Side-chain recognition between a minibinder and a Ruegeria VOC family protein

A single tryptophan stands out in the binding site of the target, a VOC family protein from Ruegeria. The site is built of strands and loops, with nonpolar side chains set among acidic ones. The binder is a helical protein of 91 residues. All structures and binding effects described here are computed, not measured in a laboratory.

Target sequence: MPHVSLKNTITFAISVRDRHVSADWYRDMLGFELTHHIDEAGWSEMRTNVDGVTLGLGEQAEPSPGNCVPVYEVGDIATARGALEAAGVAFDGPTETIEGMVSTATFYDPDRNAMMLAQDLTGG

Starting binder sequence: SVRAAQRLLRRYQRAAERIVRAYRRDPRDQRVRRAAERLLREIRRDYRRHKAAFQAMPEGQKVLLVRIVKTLKRILRGFETGASPEAVLRR

The two are predicted to dock like this:
Amino acid sequence: MPHVSLKNTITFAISVRDRHVSADWYRDMLGFELTHHIDEAGWSEMRTNVDGVTLGLGEQAEPSPGNCVPVYEVGDIATARGALEAAGVAFDGPTETIEGMVSTATFYDPDRNAMMLAQDLTGG
Amino acid sequence: SVRAAQRLLRRYQRAAERIVRAYRRDPRDQRVRRAAERLLREIRRDYRRHKAAFQAMPEGQKVLLVRIVKTLKRILRGFETGASPEAVLRR
Repeated sequence: MPHVSLKNTITFAISVRDRHVSADWYRDMLGFELTHHIDEAGWSEMRTNVDGVTLGLGEQAEPSPGNCVPVYEVGDIATARGALEAAGVAFDGPTETIEGMVSTATFYDPDRNAMMLAQDLTGG
Repeated sequence: SVRAAQRLLRRYQRAAERIVRAYRRDPRDQRVRRAAERLLREIRRDYRRHKAAFQAMPEGQKVLLVRIVKTLKRILRGFETGASPEAVLRR
């Protein structure tokens, strides 16, 4: 049985040099649909062909190959983090919380691949 | 520097929390709308000025900034449409 219960949504966050160029590339090559440009954070989002799966394009001057970070949505991040920590999973610092908005936490698999949990707090 | 961006992020976090609470309390209060607009302008200005520093933050903090901006934009749409805070913020 899994230690956590994930929602049926995920964002793949990747770093790119130019989010506008990349958005056009993903549209043209894979048929993804741009949903948002968020200029205030250098971020663009695209709907993929899979319901519930979003591609996030974060701008960075020198993006490295293999920079993808999956962001897993959970209903209760404290419970999820507690279960993962009890199972020996390493986290990067404390859970970051903005009351009424979001909580996020970064963790690592056995090979040090970075993953994130996110809880949407906007519904209460 | 990254530390300067992190300090700015903490200020945005506190301001955003106050805005969300005020919005839930009175979703027609134009002072809340104006505060959200001001914070978005501040974030946009700071990001452009300190782009490299924001980009060098840990991934969790970068995602956090995205979530702040998305929520503020949802609130502003709520003032435009008249939708309830529950409907606006649940997205």

Each trial mutates the binder, working from the best design so far.

Trial 1. Applied to the starting binder, Gly60 to Glu is predicted to be about neutral for binding. The glycine, in helix 4, only grazes the target's Thr104, Thr106 and Met116. Glutamate reaches far enough to hydrogen-bond with Thr106 and lie against Met116, and binder Leu64 gains contact with target Glu96. The cost of partly burying a charge may offset these gains. The starting design stays.

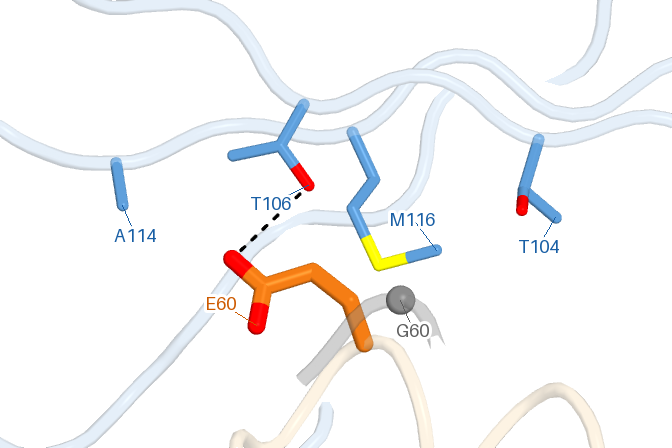
Gly60 to Glu beside target Thr104, Thr106 and Met116, with the old side chain gray, the new one orange and target residues blue. Dashes in these pictures mark polar contacts in a single prediction; the description keeps to bonds found in a majority of the models.

Trial 2. With the starting design as the baseline, Glu17 to Arg, Val69 to Thr and Glu86 to Arg together lower predicted affinity. Glu17, in helix 1, rests on the target's Ile98 and Glu99 and hydrogen-bonds to the Glu99 backbone. In helix 4, Val69 packs against target Ile38 and Glu40, while Glu86 has no regular partner. The variant cannot be placed reliably on the target, so its new contacts are unknown, and it is set aside.

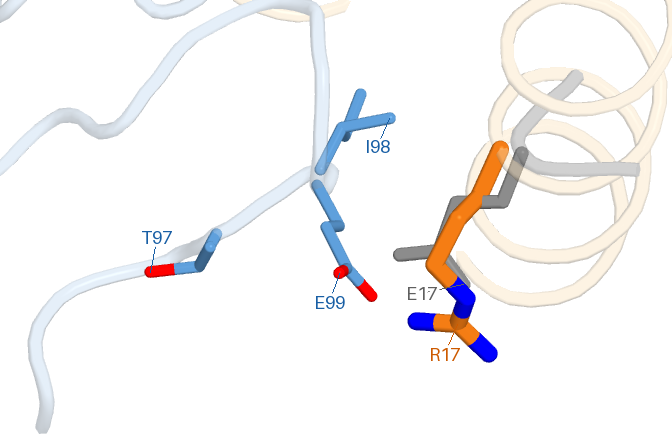
Glu17 to Arg beside target Thr97, Ile98 and Glu99.

Trial 3. In the modelled complex, Gln13 to Glu is roughly an affinity-neutral change. Both side chains extend from helix 1 onto the target's Ile98. The new carboxylate lies near target Glu96, and binder Glu17 now sits close to target Glu99, but these like-charge approaches appear to be tolerated. Gln13 stays.

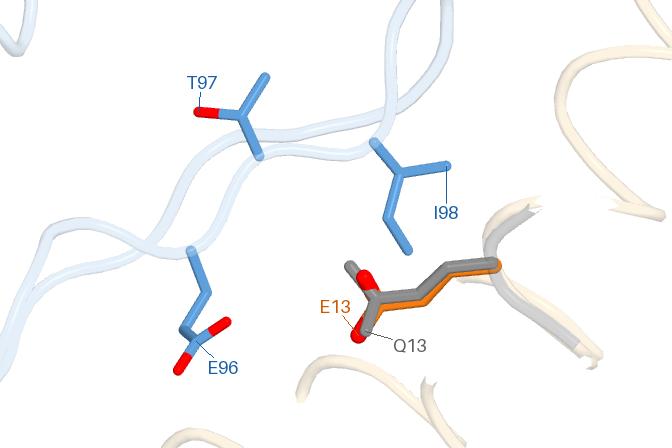
Gln13 to Glu beside target Glu96, Thr97 and Ile98.

Trial 4. Applied together, Ile68 to Tyr, Lys70 to Leu and Arg90 to Tyr are predicted to be detrimental to binding. All lie in helix 4. Ile68 sits against the target's Ile98 and Met101, Lys70 leans on Ile38 and forms a salt bridge with Glu45, and Arg90 skims the region around Thr122. No dependable binding geometry emerges. Leucine cannot keep the salt bridge and tyrosine may crowd position 68, but these effects cannot be separated. None of the mutations is kept.

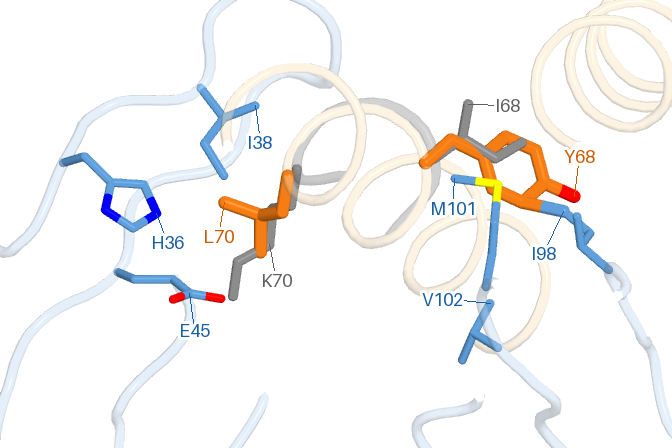
Lys70 to Leu and Ile68 to Tyr near target Ile38, Glu45, Ile98 and Met101.

Trial 5. Against the same baseline, Glu86 to Arg alone leaves predicted affinity about where it was. This position, late in helix 4, goes from having no lasting contact to brushing the target's Gly123. The result suggests that the loss in trial 2 owes more to position 17, position 69 or both. The starting design is retained.

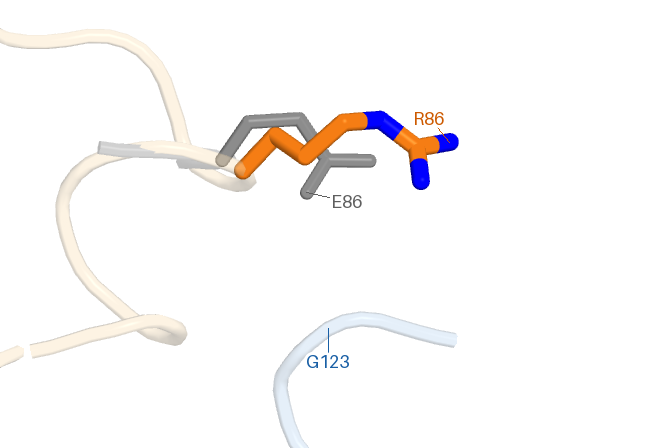
Glu86 to Arg near target Gly123.

Trial 6. For the bound design, Leu65 to Trp is computed to have little effect on affinity. Either side chain reaches from helix 4 to the target's Ala41, so the larger ring apparently fits without finding another partner. Elsewhere, binder Lys51 loses its salt bridge with target Glu59. Leu65 stays.

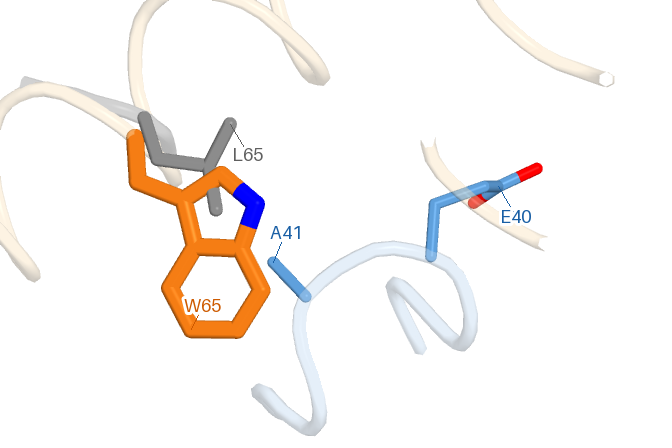
Leu65 to Trp beside target Glu40 and Ala41.

Trial 7. Applied to this binder, Ile43 to Met is predicted to be beneficial for binding. Both residues pack from helix 2 against the target's Glu40, and the flexible, unbranched methionine may fit it more easily. Binder Leu64 gains contact with target Glu96, but the salt bridges of binder Arg10 and Lys51 disappear, so the contacts do not clearly explain the gain. The Met43 variant becomes the best design so far.

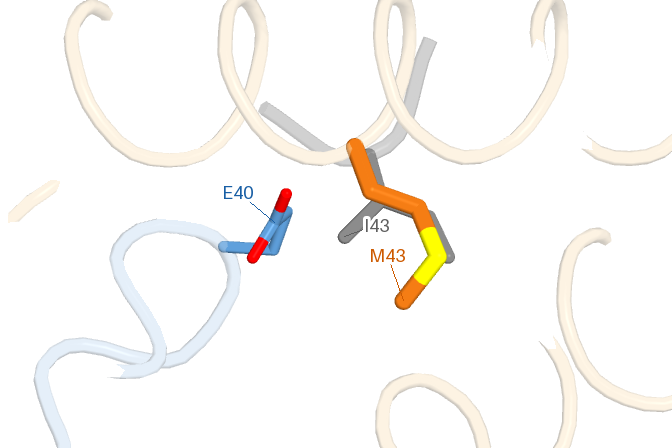
Ile43 to Met beside target Glu40.

Trial 8. With the Met43 design as the baseline, Gly60 to Glu raises predicted affinity. As in trial 1, glutamate replaces a glancing contact with a hydrogen bond to the target's Thr106 and packing on Met116. Binder Glu59 also settles against target Val69. Since the local contacts are the same in both trials, their value seems to depend on the rest of the binder. Glu60 is carried forward.

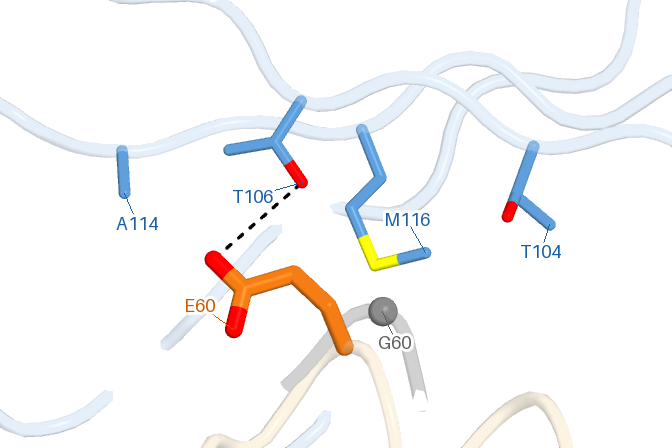
Gly60 to Glu beside target Thr104, Thr106, Ala114 and Met116.

Trial 9. In the modelled complex, Arg44 to Glu is an affinity-reducing change. The arginine, in helix 2, lies against the target's Asp39 and Glu40 and forms a salt bridge with the latter. Glutamate still touches Glu40 but brings a negative charge close to both acids. Repulsion is the likely cause, and Arg44 stays.

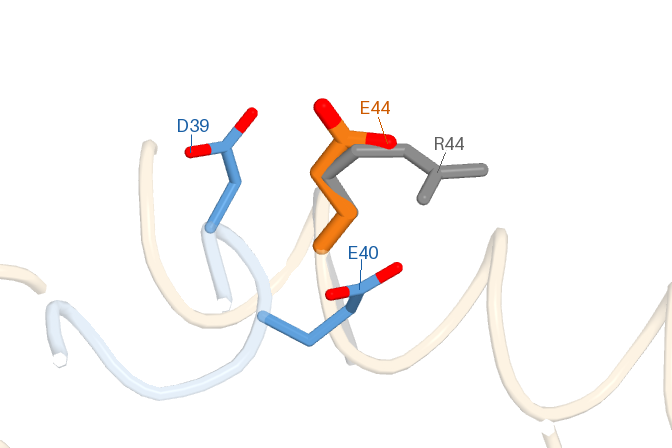
Arg44 to Glu beside target Asp39 and Glu40.

Trial 10. Applied to the best design so far, Val66 to Asn is predicted to be severely detrimental to binding. This helix 4 valine packs against the site's tryptophan, target Trp43. With asparagine, the binder has no convincing position on the target. An amide of similar size is probably a poor substitute because it must shed water to cover the aromatic ring. Val66 stays.

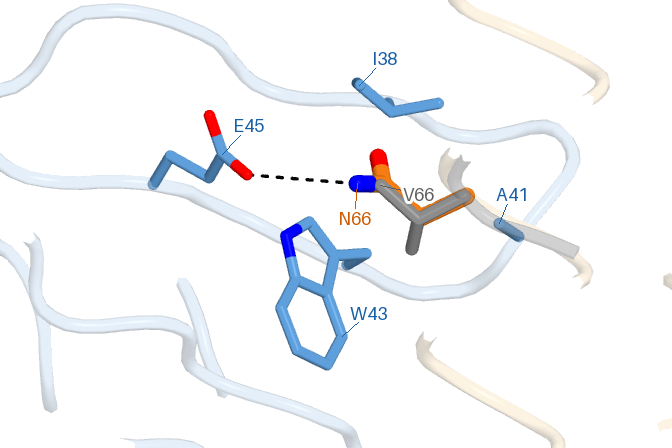
Val66 to Asn near target Ile38, Ala41, Trp43 and Glu45.

Trial 11. Against the same baseline, Val69 to Lys sharply lowers predicted affinity. The valine lies against the target's Ile38 and Glu40. Although lysine could in principle pair with that acid, the modelled complex becomes too uncertain to read. This position seems to need a compact nonpolar group, which would also fit the loss in trial 2, where threonine is among the mutations. Val69 stays.

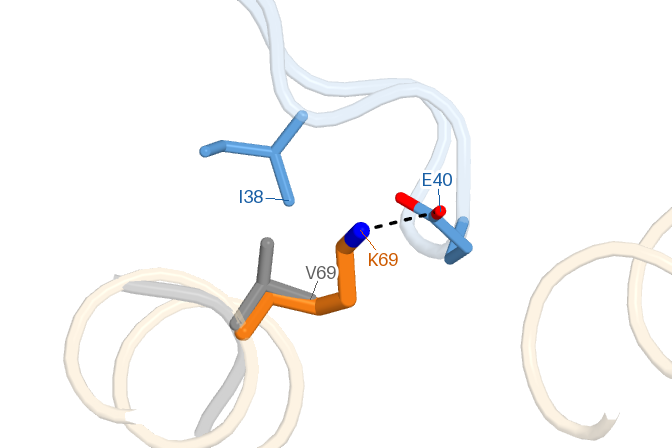
Val69 to Lys beside target Ile38 and Glu40.

Trial 12. The variant combining Arg21 to Tyr, Lys62 to Ala and Ile68 to Phe is computed to bind more weakly. Position 21, in helix 1, loses its salt bridge with the target's Glu99, and position 62, in helix 4, loses light contact with Ser15, Glu59 and Gln60. Phe68 still meets target Ile98 and Met101. Binder Val63 finds new partners, but binder Glu60 loses its hydrogen bond to target Thr106, suggesting that helix 4 shifts. No single mutation can be blamed, and all three are dropped.

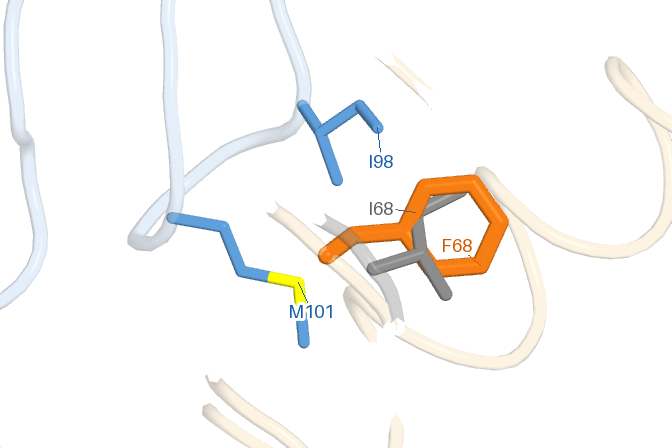
Ile68 to Phe beside target Ile98 and Met101.

Trial 13. Applied to this binder, Arg67 to Ser is predicted to be beneficial for binding. Serine keeps the contact from helix 4 to the target's Val102 but gives up a salt bridge with Glu73. Binder Arg10 regains its salt bridge with target Glu96, binder Gln13 hydrogen-bonds to the target's Thr97 backbone, and binder Val63 reaches target Thr104, while helix 1 loses some packing on target Glu99 and Met101. The smaller side chain may let the binder settle more comfortably. Ser67 is carried forward.

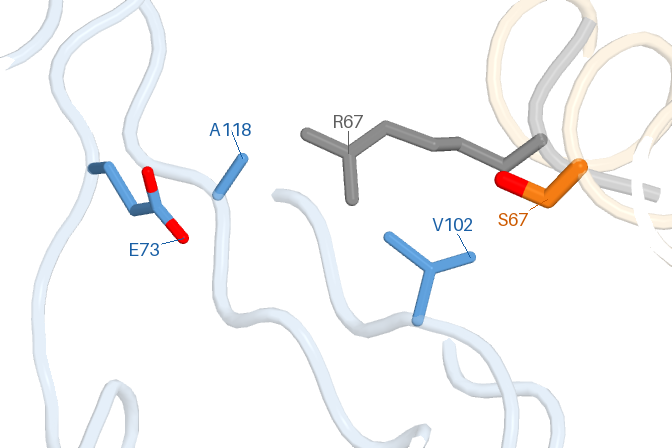
Arg67 to Ser near target Glu73, Val102 and Ala118.

Trial 14. With the Ser67 design as the baseline, Arg10 to Asn, Ala16 to Asp and Met43 to Arg together lower predicted affinity greatly. In helix 1, Asn10 loses the salt bridge with the target's Glu96, and Asp16 presses a charge against Met101, which alanine only grazes. Arg43 lies on target Glu40 without forming a salt bridge. Binder Glu60 also comes near the like charge of target Glu96. Any of these could contribute, and the variant is discarded.

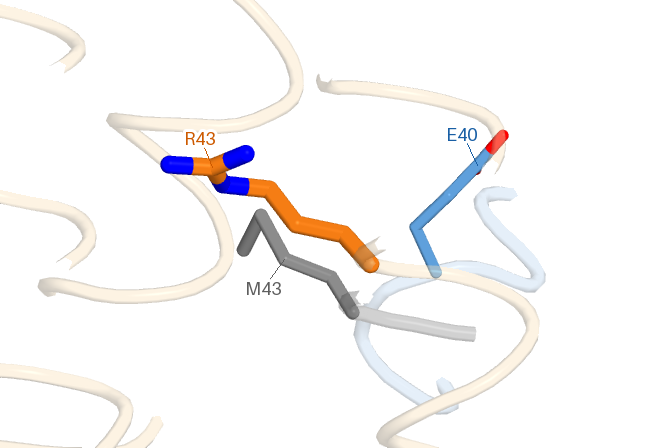
Met43 to Arg beside target Glu40.

Trial 15. In the modelled complex, Ala16 to Gly, Glu59 to Gln and Leu89 to Asn together make an affinity-enhancing change. Gly16, like alanine, only brushes the target's Met101. In helix 4, Gln59 trades slight contact with target Met116 for a hydrogen bond to Ser15 and packing on Val69. Asn89 packs on target Thr122 and hydrogen-bonds to its backbone, where leucine merely grazes it. Binder Glu60 adds a hydrogen bond to target Thr104. A neutral amide at 59 plausibly suits this acidic site, but the credit belongs to the set, and all three are carried forward.

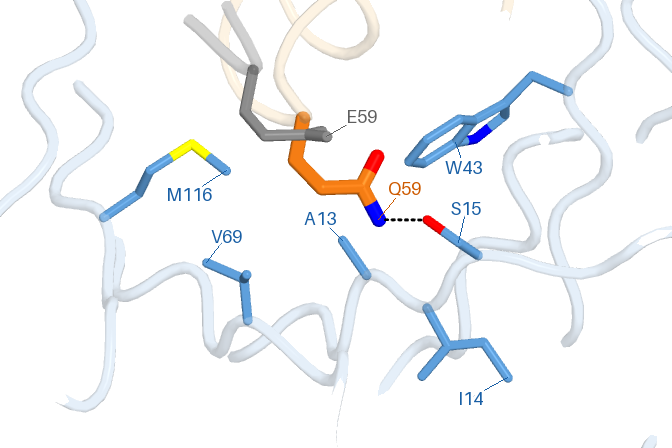
Glu59 to Gln near target Ala13, Ser15, Trp43, Val69 and Met116.

Trial 16. Applied to the new design, Asn89 to Phe is predicted to be about neutral for binding. The ring keeps contact with the target's Thr122 but cannot form the backbone hydrogen bond. That bond may be worth little, or nonpolar packing may make up for it. Asn89 stays.

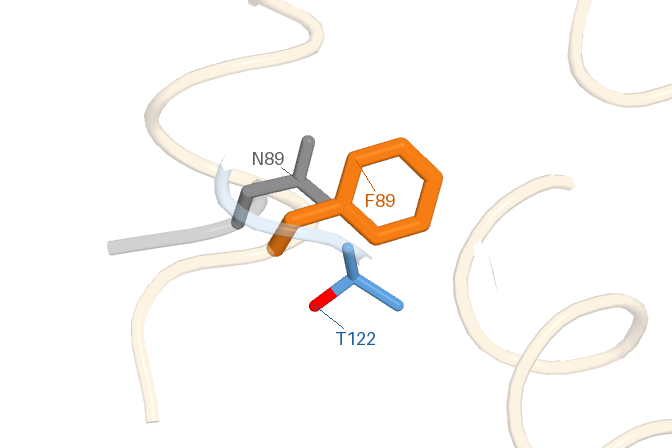
Asn89 to Phe beside target Thr122.

Trial 17. Against the same baseline, Glu17 to Ala, Met43 to Ile and Ser67 to Asn together lower predicted affinity. Alanine gives up the packing on the target's Ile98 and Glu99 and the hydrogen bond to the Glu99 backbone. Ile43 and Asn67 still meet target Glu40 and Val102, respectively, while binder Lys62 loses a hydrogen bond to the backbone of target Glu59. Position 17 shows the clearest loss of contact, but the variant also reverses the gain of trial 7, so the cause is unresolved. None is kept.

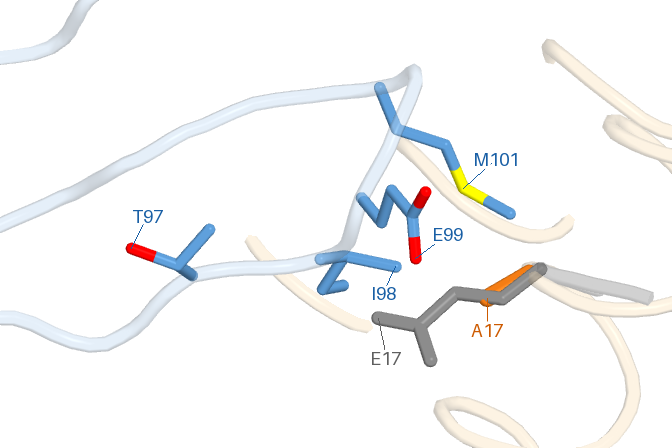
Glu17 to Ala beside target Thr97, Ile98, Glu99 and Met101.

Trial 18. For the bound design, Arg44 to Leu is computed to be an affinity-enhancing change. Leucine gives up the salt bridge with the target's Glu40 and packs against both Asp39 and Glu40. An exposed ion pair often contributes little, and covering the carbon portions of these acids may be worth more. Read with trial 9, this suggests that position 44 needs to avoid negative charge but need not be positive. Leu44 is kept.

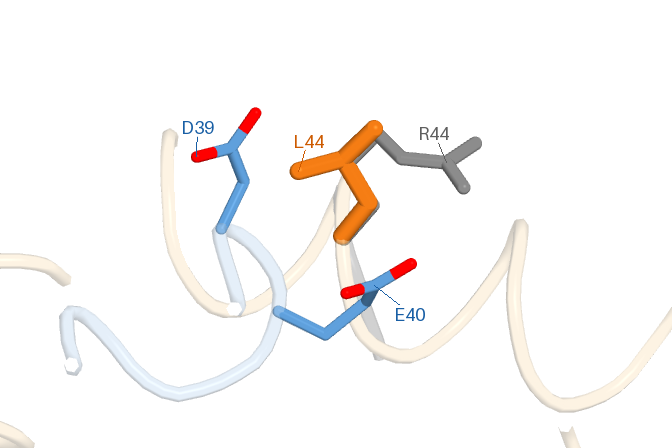
Arg44 to Leu beside target Asp39 and Glu40.

The design from trial 18 is the best overall. It carries Gly16, Met43, Leu44, Gln59, Glu60, Ser67 and Asn89, and it is predicted to bind far better than the starting design, with a confidently modelled interface.

Final binder sequence: SVRAAQRLLRRYQRAGERIVRAYRRDPRDQRVRRAAERLLREMLRDYRRHKAAFQAMPQEQKVLLVSIVKTLKRILRGFETGASPEAVNRR

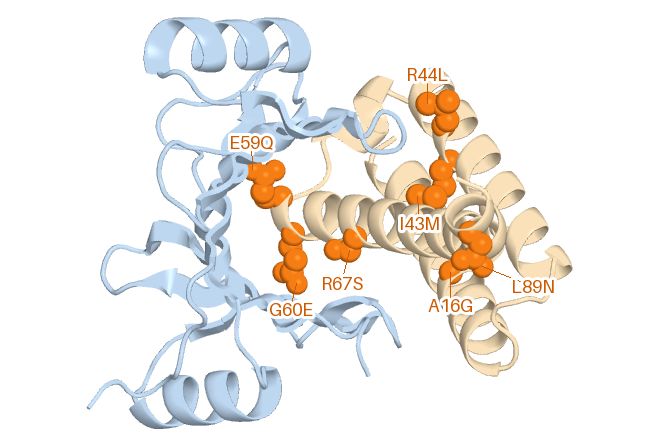
The final complex, with the target pale blue, the binder pale orange and the side chains that differ from the start as orange spheres.

For this target, the predictions favor a compact nonpolar face on binder helix 4. Val66 on target Trp43 and Val69 on target Ile38 and Glu40 have the strongest support. Binder Ile68 covers target Ile98 and Met101, and binder Lys70 pairs with target Glu45, although both are tested only in combinations. The same helix favors small Ser67 over arginine beside target Val102, with polar residues nearer its start. In the final model, Gln59 hydrogen-bonds to the target's Ala13 backbone, and Glu60, whose benefit depends on context, to target Thr104 and Thr106.

On helix 2, the predictions favor nonpolar Met43 and Leu44 against the target's acidic Asp39 and Glu40 loop. On helix 1, they support keeping Glu17 and Arg21 beside target Glu99, again on the evidence of combined mutations. Binder positions 13, 65, 86 and 89 tolerate the single substitutions tried. The changes to avoid are asparagine at 66, lysine at 69 and an acid at 44, and aromatic rings at 68 call for caution. Acidic as the site is, the predictions favor well-fitted packing and hydrogen bonds over pairing every target acid with a positive charge.